Side-chain changes in a minibinder against SurE

The target is the bacterial 5'-nucleotidase SurE: MRILLANDDGVSSPGILKWKEHLEKRGHEVWLVAPSQNRSTVGHSLTLHKPLRIQQIHERIYSVSGSPADCVYTATRYILKQEPDLILSGVNRGANLGHDVFYSGTVAAAREGALFGIKSMAVSLCFHFQAAETECYWQSAFTFADEGIDVLLKTDFDPQQTVFNLNVPNTPAEKIKGLRMARQGRREYTNSIDVRTDPRGHAYYWLGGSYQGFEAIENSDCQFVEDGFVSLTPLRLDTTHDEVLKQIKKSRPAY

The starting design is a 63-residue minibinder: MVVFKAENGEEWIWISYSVENIVQEGESDDDVYIYRDEDGILKLYEKIDGEETILELEVIFEQ

In silico complex, binder last:
């Protein structure tokens, strides 16, 4: 297949470079189009107010001076010259579980692919920090991404309405209990404001939350990953709350 | 979407809709933008670490 590979972590990330090699060894034609620098926490955005630099780094490897979504947009509209069969985003160094998907550039790149009507999946390696690349089980992510790709290719769905999100525990592949279809969970964070003093005695505010775990939701992505499974979640693009819409129209039919 | 080729061989892409939205010289404070000079020639402005670069552009693709 012709595969467009993008990420959040940038064109030099081991997660994307090693994944390109893995997919090519499996006989795919892989085009890597990724941000020139790490674009973590950008969310789903297109850069409309300024021009973006495109650089060819190597054969079928390009950088774009924009967001992960910019990479997918420019790749599909210009760089590839042909529509890809599959769009993959990752492998992200870090989980994208539950509501994290709203802030994830990794998921946003895959979602941009879905907006073009192309089957798309985001892949994340879930680990508790140590920063060391030598502690990343990339092969576990690639093995279960291959299984996730097979699920996508064998499933009848509207590519323009659905993006898939895969989260892989950072453990050796033989210790992973298998792949499970999951619903979107909810991660819990503290609602804390930390008041600090700068060297001149002025107060300043640190807005943040620390991770507190997750809600106990049956068959959630959070629960499956905690239990040692790979989670695969189909996410809809149409976020209309049909039940609330019906309720309002029923009680106030003039709307 | 417009794709430009700079005189140094670099390619630049503007996702926005049309070249008619390109500003005149001095209408932006951004570190990178495209403008038309007083002769109507497309230019790329870029400022990196205080160093300013101006390159002539040509349109090579438009969708």
């Amino acid at each position: 297949m012709r595969i467009l590979l993008a990420n959040d972590d940038g064109v030099s990330s081991p997660g994307i470079l090693k994944w390109k090699e893995h997919l090519e060894k499996r006989g795919h034609e892989v085009w890597l189009v990724a941000p020139s620098q790490n674009r973590s926490t950008v969310g789903h955005s297109l850069t409309l107010h300024k021009p973006l630099r495109i650089q060819q780094i190597h054969e079928r490897i390009y950088s774009v001076s924009g967001s992960p979504a910019d990479c997918v947009y420019t790749a599909t509209r210009y760089i590839l010259k042909q529509e890809p069969d599959l769009i993959l985003s990752g492998v992200n160094r870090g989980a994208n579980l539950g509501h994290d998907v709203f802030y994830s550039g990794t998921v946003a790149a895959a979602r941009e692919g879905a907006l073009f009507g192309i089957k798309s999946m985001a892949v994340s390696l879930c680990f508790h920090f140590q920063a060391a690349e030598t502690e990343c089980y990339w092969q576990s992510a690639f093995t279960f991404a291959d299984e996730g790709i097979d699920v996508l290719l064998k499933t009848d769905f509207d590519p323009q309405q659905t993006v898939f999100n895969l989260n892989v525990p950072n453990t050796p592949a033989e210790k992973i209990k298998g792949l499970r279809m999951a619903r979107q969970g909810r991660r819990e964070y503290t609602n804390s404001i930390d008041v600090r003093t700068d060297p001149r005695g002025h107060a300043y505010y640190w807005l943040g939350g620390s991770y507190q775990g997750f809600e106990a939701i049956e068959n959630s992505d959070c629960q499956f990953v905690e239990d040692g499974f790979v989670s695969l979640t189909p996410l809809r693009l149409d976020t209309t709350h049909d039940e609330v819409l019906k309720q309002i129209k029923k009680s106030r039919p003039a709307y | 979407m417009v794709v430009f080729k700079a005189e140094n061989g670099e390619e630049w892409i503007w996702i926005s809709y049309s070249v008619e939205n390109i500003v005149q010289e001095g209408e932006s404070d951004d570190d990178v933008y495209i403008y038309r000079d007083e002769d109507g020639i497309l230019k790329l402005y870029e400022k990196i670490d205080g160093e300013e670069t101006i390159l002539e552009l040509e349109v090579i693709f438009e969708q």

The target site comprises a loop (L46 to P51), a strand (L52 to Q55) and a helical face (D70, Y73, T74, R77 and Y78). The binder's second strand pairs with the target strand through backbone hydrogen bonds. All structures and binding outcomes here are computed, not measured. Each variant is made from the best design so far, called the reference, and compared with it.

1. E10D shortens binder E10, which forms a salt bridge with target R53. Is this variant predicted to bind more tightly than the starting design? Prediction: No, binding is essentially unchanged, and E10 stays. D10 keeps the bridge, suggesting that either acidic side chain can reach the arginine.

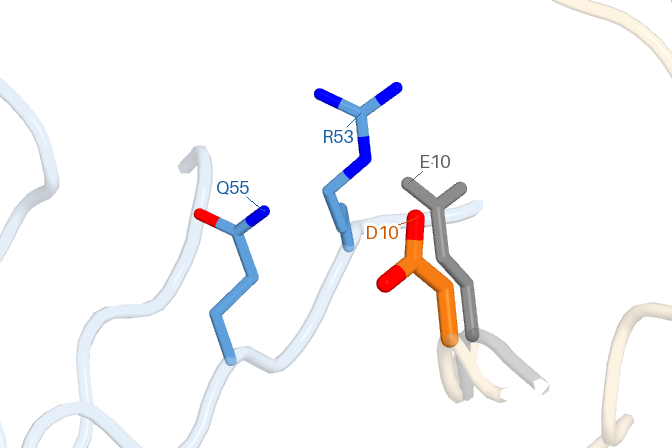
E10D beside target R53 and Q55, with the old side chain gray, the new one orange and target residues blue. Dashes in these pictures mark polar contacts in a single prediction; some don't hold up in repeat predictions, and the text doesn't count them.

2. E10R reverses the charge of the same binder glutamate, the partner of target R53. Is this variant expected to be a stronger binder? Prediction: No, it is weaker, and E10 stays. R10 lies against target R53, and binder E46 also loses its salt bridge to that residue. Repulsion between positive charges is the likely cause.

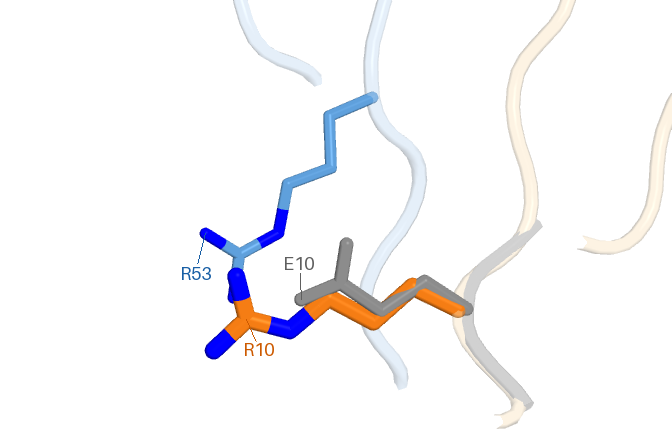
E10R beside target R53.

3. W14V shrinks binder W14, which touches target H49, K50 and P51 and hydrogen-bonds to the target backbone at L48. Does it impair modelled binding? Prediction: No, binding is left about intact, and the reference stands. V14 retains only target P51, but binder I22 and L44 now reach target H49 and P51 respectively, perhaps compensating for the missing ring.

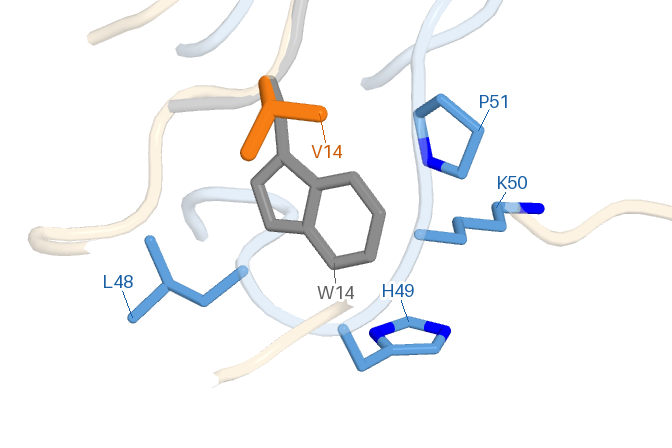
W14V beside target L48, H49, K50 and P51.

4. I13Y alters binder I13, which sits in the paired strand against target L52, I54 and T74. Would you expect it to improve or spoil binding? Prediction: It spoils binding badly and is dropped. Y13 keeps the backbone hydrogen bond to target L52 but trades packing there for target Y73, while binder I15 slips from target D70 and T74 toward L46. The ring is probably too bulky for this space.

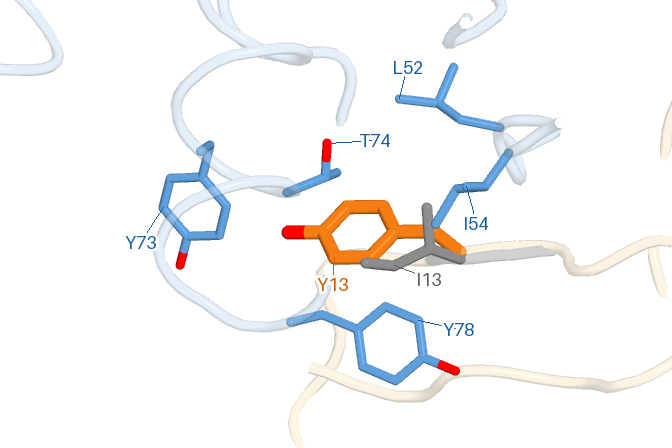
I13Y among target L52, I54, Y73, T74 and Y78.

5. S16G and D30E change binder loop residues that only graze target L48 and H49, respectively. Claim: the variant is a better predicted binder than the reference. Agree or disagree? Prediction: Agree, it binds better and becomes the reference. G16 brushes target T47 and L48, and E30 still only grazes target H49, so contacts do not explain the gain. Glycine may let the loop bend more easily, but neither change is tested alone.

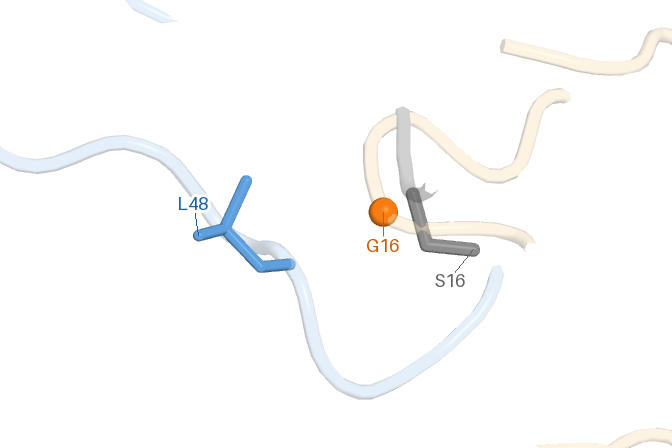
S16G beside target L48.

6. M1P replaces the binder's first residue, which rests against target Y73 and R77. Is binding predicted to be tighter than in the reference? Prediction: Yes, it is tighter, and P1 is carried forward. P1 keeps only target Y73, and binder I15 loses target T74. However, binder G16 gains a backbone hydrogen bond with target L48, and binder E30 settles against target H49. The compact, rigid proline may allow a better overall seating.

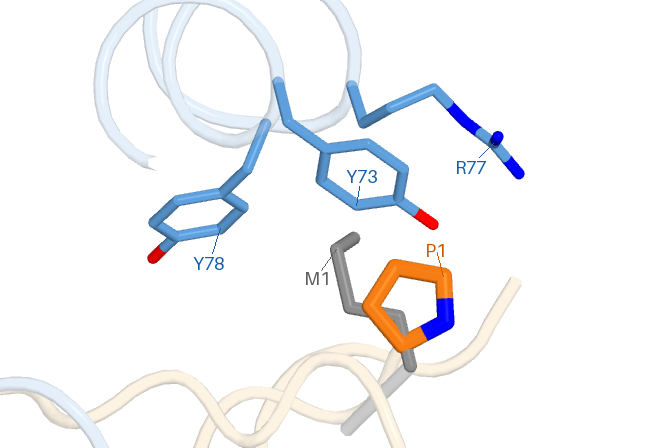
M1P beside target Y73, R77 and Y78.

7. I34V trims binder I34, a third-strand residue touching target P51. Is this variant a stronger binder in the model? Prediction: No, it binds about as well, and I34 stays. V34 still meets target P51, now joined by binder V32, so a slightly smaller nonpolar group seems sufficient.

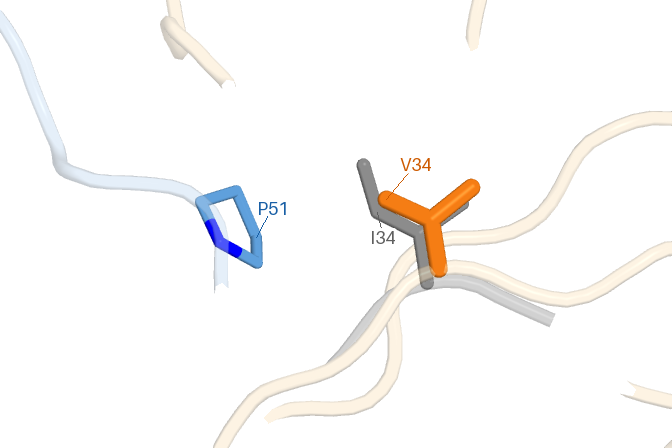
I34V beside target P51.

8. W12I and I15K come together. Binder W12 covers target P51, L52 and R53, while binder I15, just past the paired strand, touches target L48, D70 and Y73. Does the pair impair computed binding? Prediction: Yes, severely, and both are discarded. I12 loses target L52; K15 loses target L48 but forms a salt bridge with target D70. That bridge may not repay the lost nonpolar contact and the cost of partly burying a charge, though the blame cannot be assigned to either change.

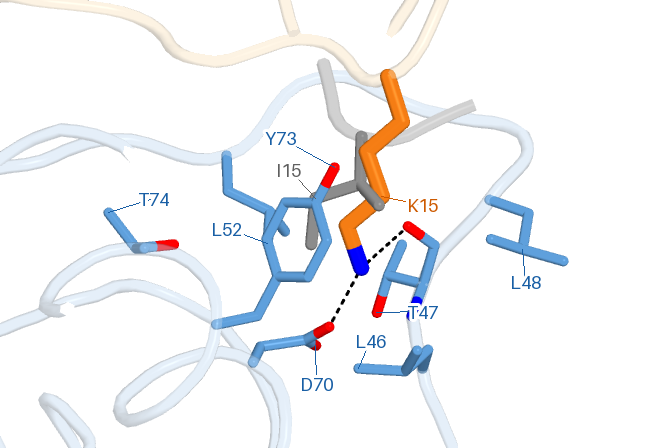
I15K among target residues including L48, D70, Y73 and T74.

9. G26P stiffens a binder loop at a position with no lasting target contact. Should it improve or spoil predicted binding? Prediction: It seems to do neither, and G26 stays. P26 also lies off the interface. Binder E30 gains a salt bridge with target K50 while binder G16 loses its bond to target L48, shifts that may cancel or matter little.

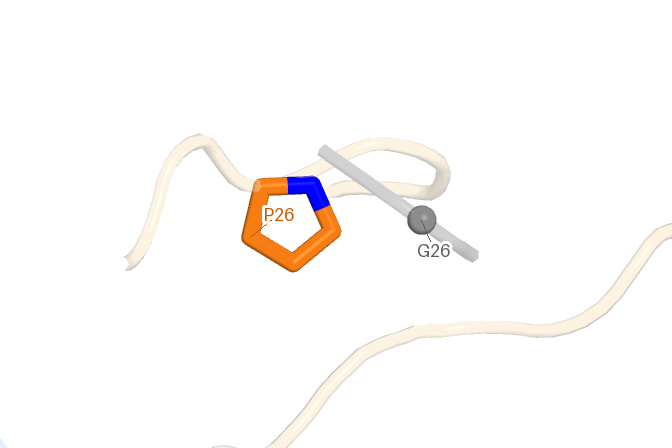
G26P, with the old binder laid onto the new pose and no target residue close enough to draw.

10. D39N and I41N alter a binder loop and the fourth strand, at positions without steady target contact. Claim: this variant is expected to bind better than the reference. Agree or disagree? Prediction: Disagree; it is about equal and is not kept. Neither asparagine engages the target, which probably explains the indifference.

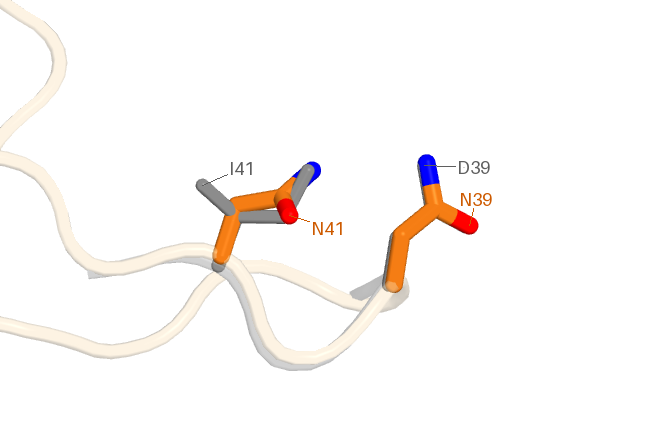
D39N and I41N, with no target residue close enough to draw.

11. I34V and D39N combine the trim beside target P51 with removal of a binder charge outside the interface. Does the model have this variant binding more tightly? Prediction: No, binding is essentially unchanged, and the reference stands. V34 retains target P51, and binder V32 and L44 join it. Extra contact with this proline apparently adds little.

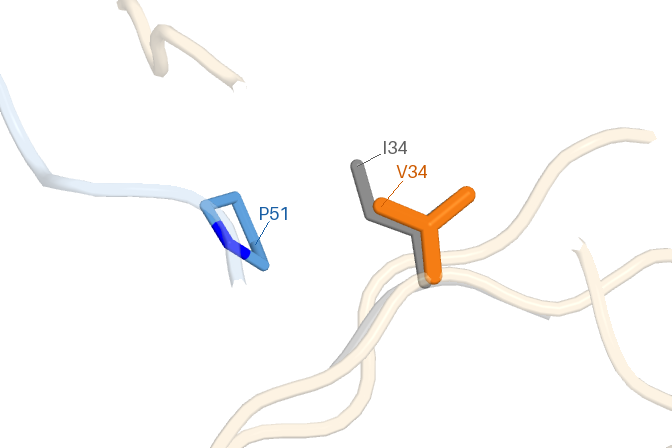
I34V next to target P51.

12. F61I removes the ring of binder F61, which leans on target Y78 from the fifth strand. Is this a stronger predicted binder? Prediction: No, it is weaker, and F61 stays. I61 still touches target Y78, while binder G16 and E30 lose their hold on target L48 and H49. Those losses also occur harmlessly in variant 10, so the missing contact between aromatic rings is the likelier cause.

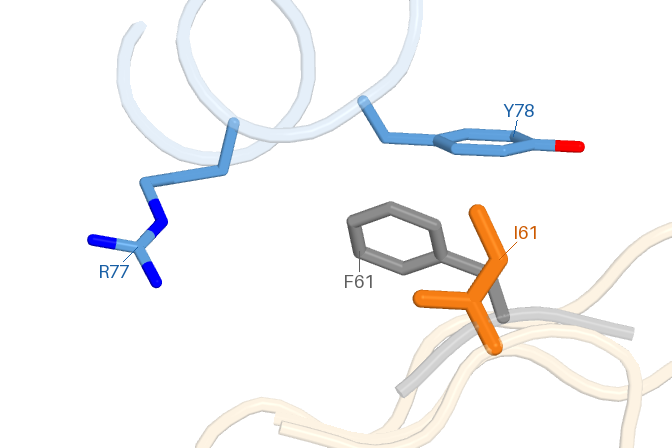
F61I beside target R77 and Y78.

13. V3T puts a hydroxyl in place of a methyl on binder V3, a first-strand neighbor of target Y78. Does it impair modelled binding? Prediction: Yes, binding is impaired, and V3 stays. T3 still meets target Y78, and binder Q63 gains a hydrogen bond to the backbone of target R77. Since threonine and valine have similar shapes, polarity is probably the problem.

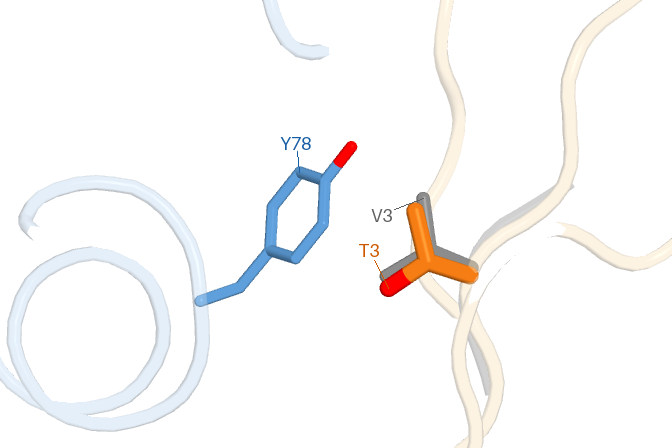
V3T beside target Y78.

14. I13L moves the branch point of binder I13, nestled against target L52, I54 and T74. Do you expect this to improve or spoil binding? Prediction: It tends to spoil it, so I13 stays. L13 keeps the backbone bond, but its side chain leaves target L52 and meets target Y78, and binder I15 shifts too. Together with I13Y, this suggests that the position needs isoleucine's shape as well as its hydrophobicity.

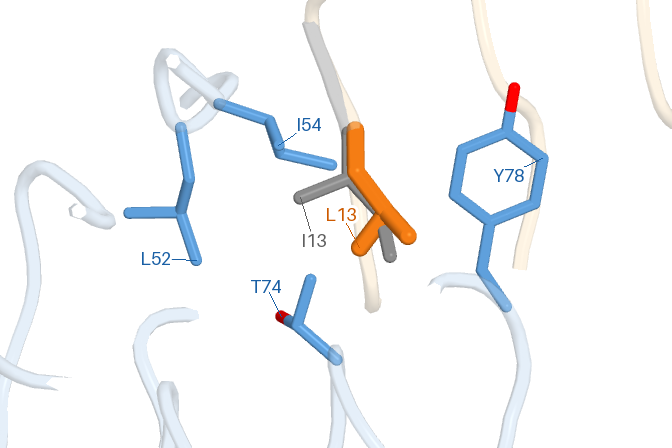
I13L among target L52, I54, T74 and Y78.

15. V3L enlarges binder V3 beside target Y78, and I15E puts a charge where binder I15 touches target L48, D70 and Y73. Claim: computed binding beats the reference. Agree or disagree? Prediction: Disagree; it is far worse, and neither change is kept. L3 retains target Y78, while binder P1 loses target Y73. E15 hydrogen-bonds to target T74 but leaves target L48 and sits near the negative charge of target D70. Repulsion is plausible, although the larger leucine may contribute.

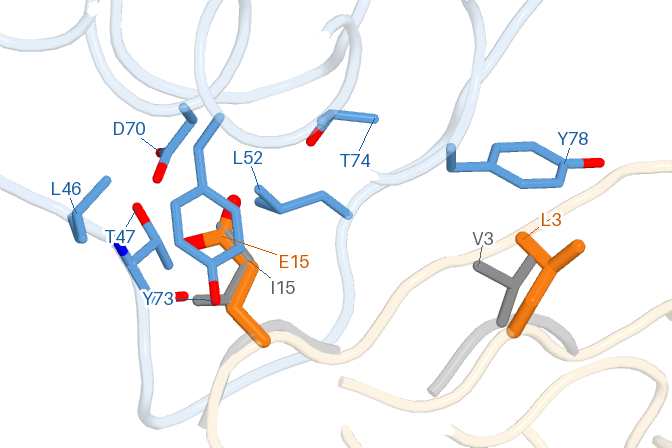
I15E and V3L among target residues including D70, Y73, T74 and Y78.

16. E25D and D39N alter binder loop residues that have no consistent target partner. Is this variant predicted to bind more tightly than the reference? Prediction: No, binding is about the same, and the reference stands. Both new residues remain off the interface. Binder W14 and E30 lose target H49, and binder G16 loses its bond to target L48, suggesting that these contacts are dispensable.

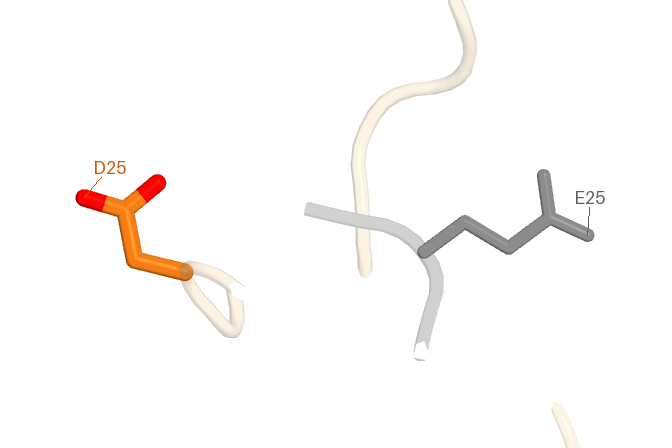
E25D, with the old binder laid onto the new pose and no target residue near enough to show.

The best design is variant 6, which carries M1P, S16G and D30E. It has a confidently modelled interface and is predicted to bind better than the start: PVVFKAENGEEWIWIGYSVENIVQEGESDEDVYIYRDEDGILKLYEKIDGEETILELEVIFEQ

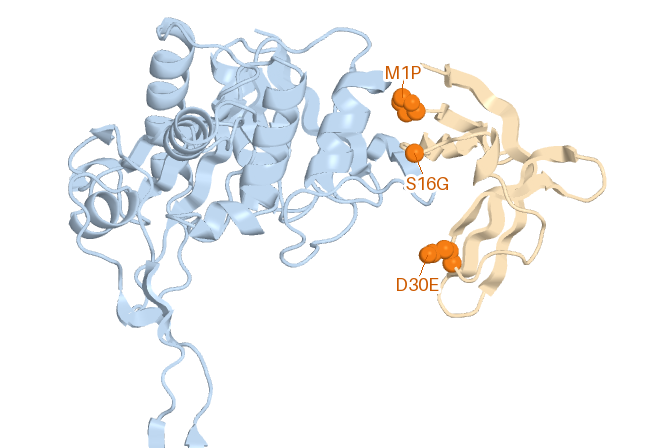
The final complex, with the target pale blue, the binder pale orange and the side chains changed by M1P, S16G and D30E as orange spheres.

The predictions favor a binder strand paired with target L52 and I54, surrounded by closely fitting nonpolar side chains. On the binder, that means isoleucine at 13, with valine at 3 and an aromatic ring at 61 against target Y78. Binder W12 and I15 are worth keeping, though they are changed only alongside other positions. Binder position 10 suits either acidic residue opposite target R53. Proline at binder position 1 is favored, as is the pair G16 and E30, while positions 14 and 34 tolerate valine.

The predictions argue against a positive charge facing target R53, a bulkier or differently branched residue at binder position 13, a polar group at 3 and, less certainly, either charge at 15. The changes tried away from the interface bring no predicted gain.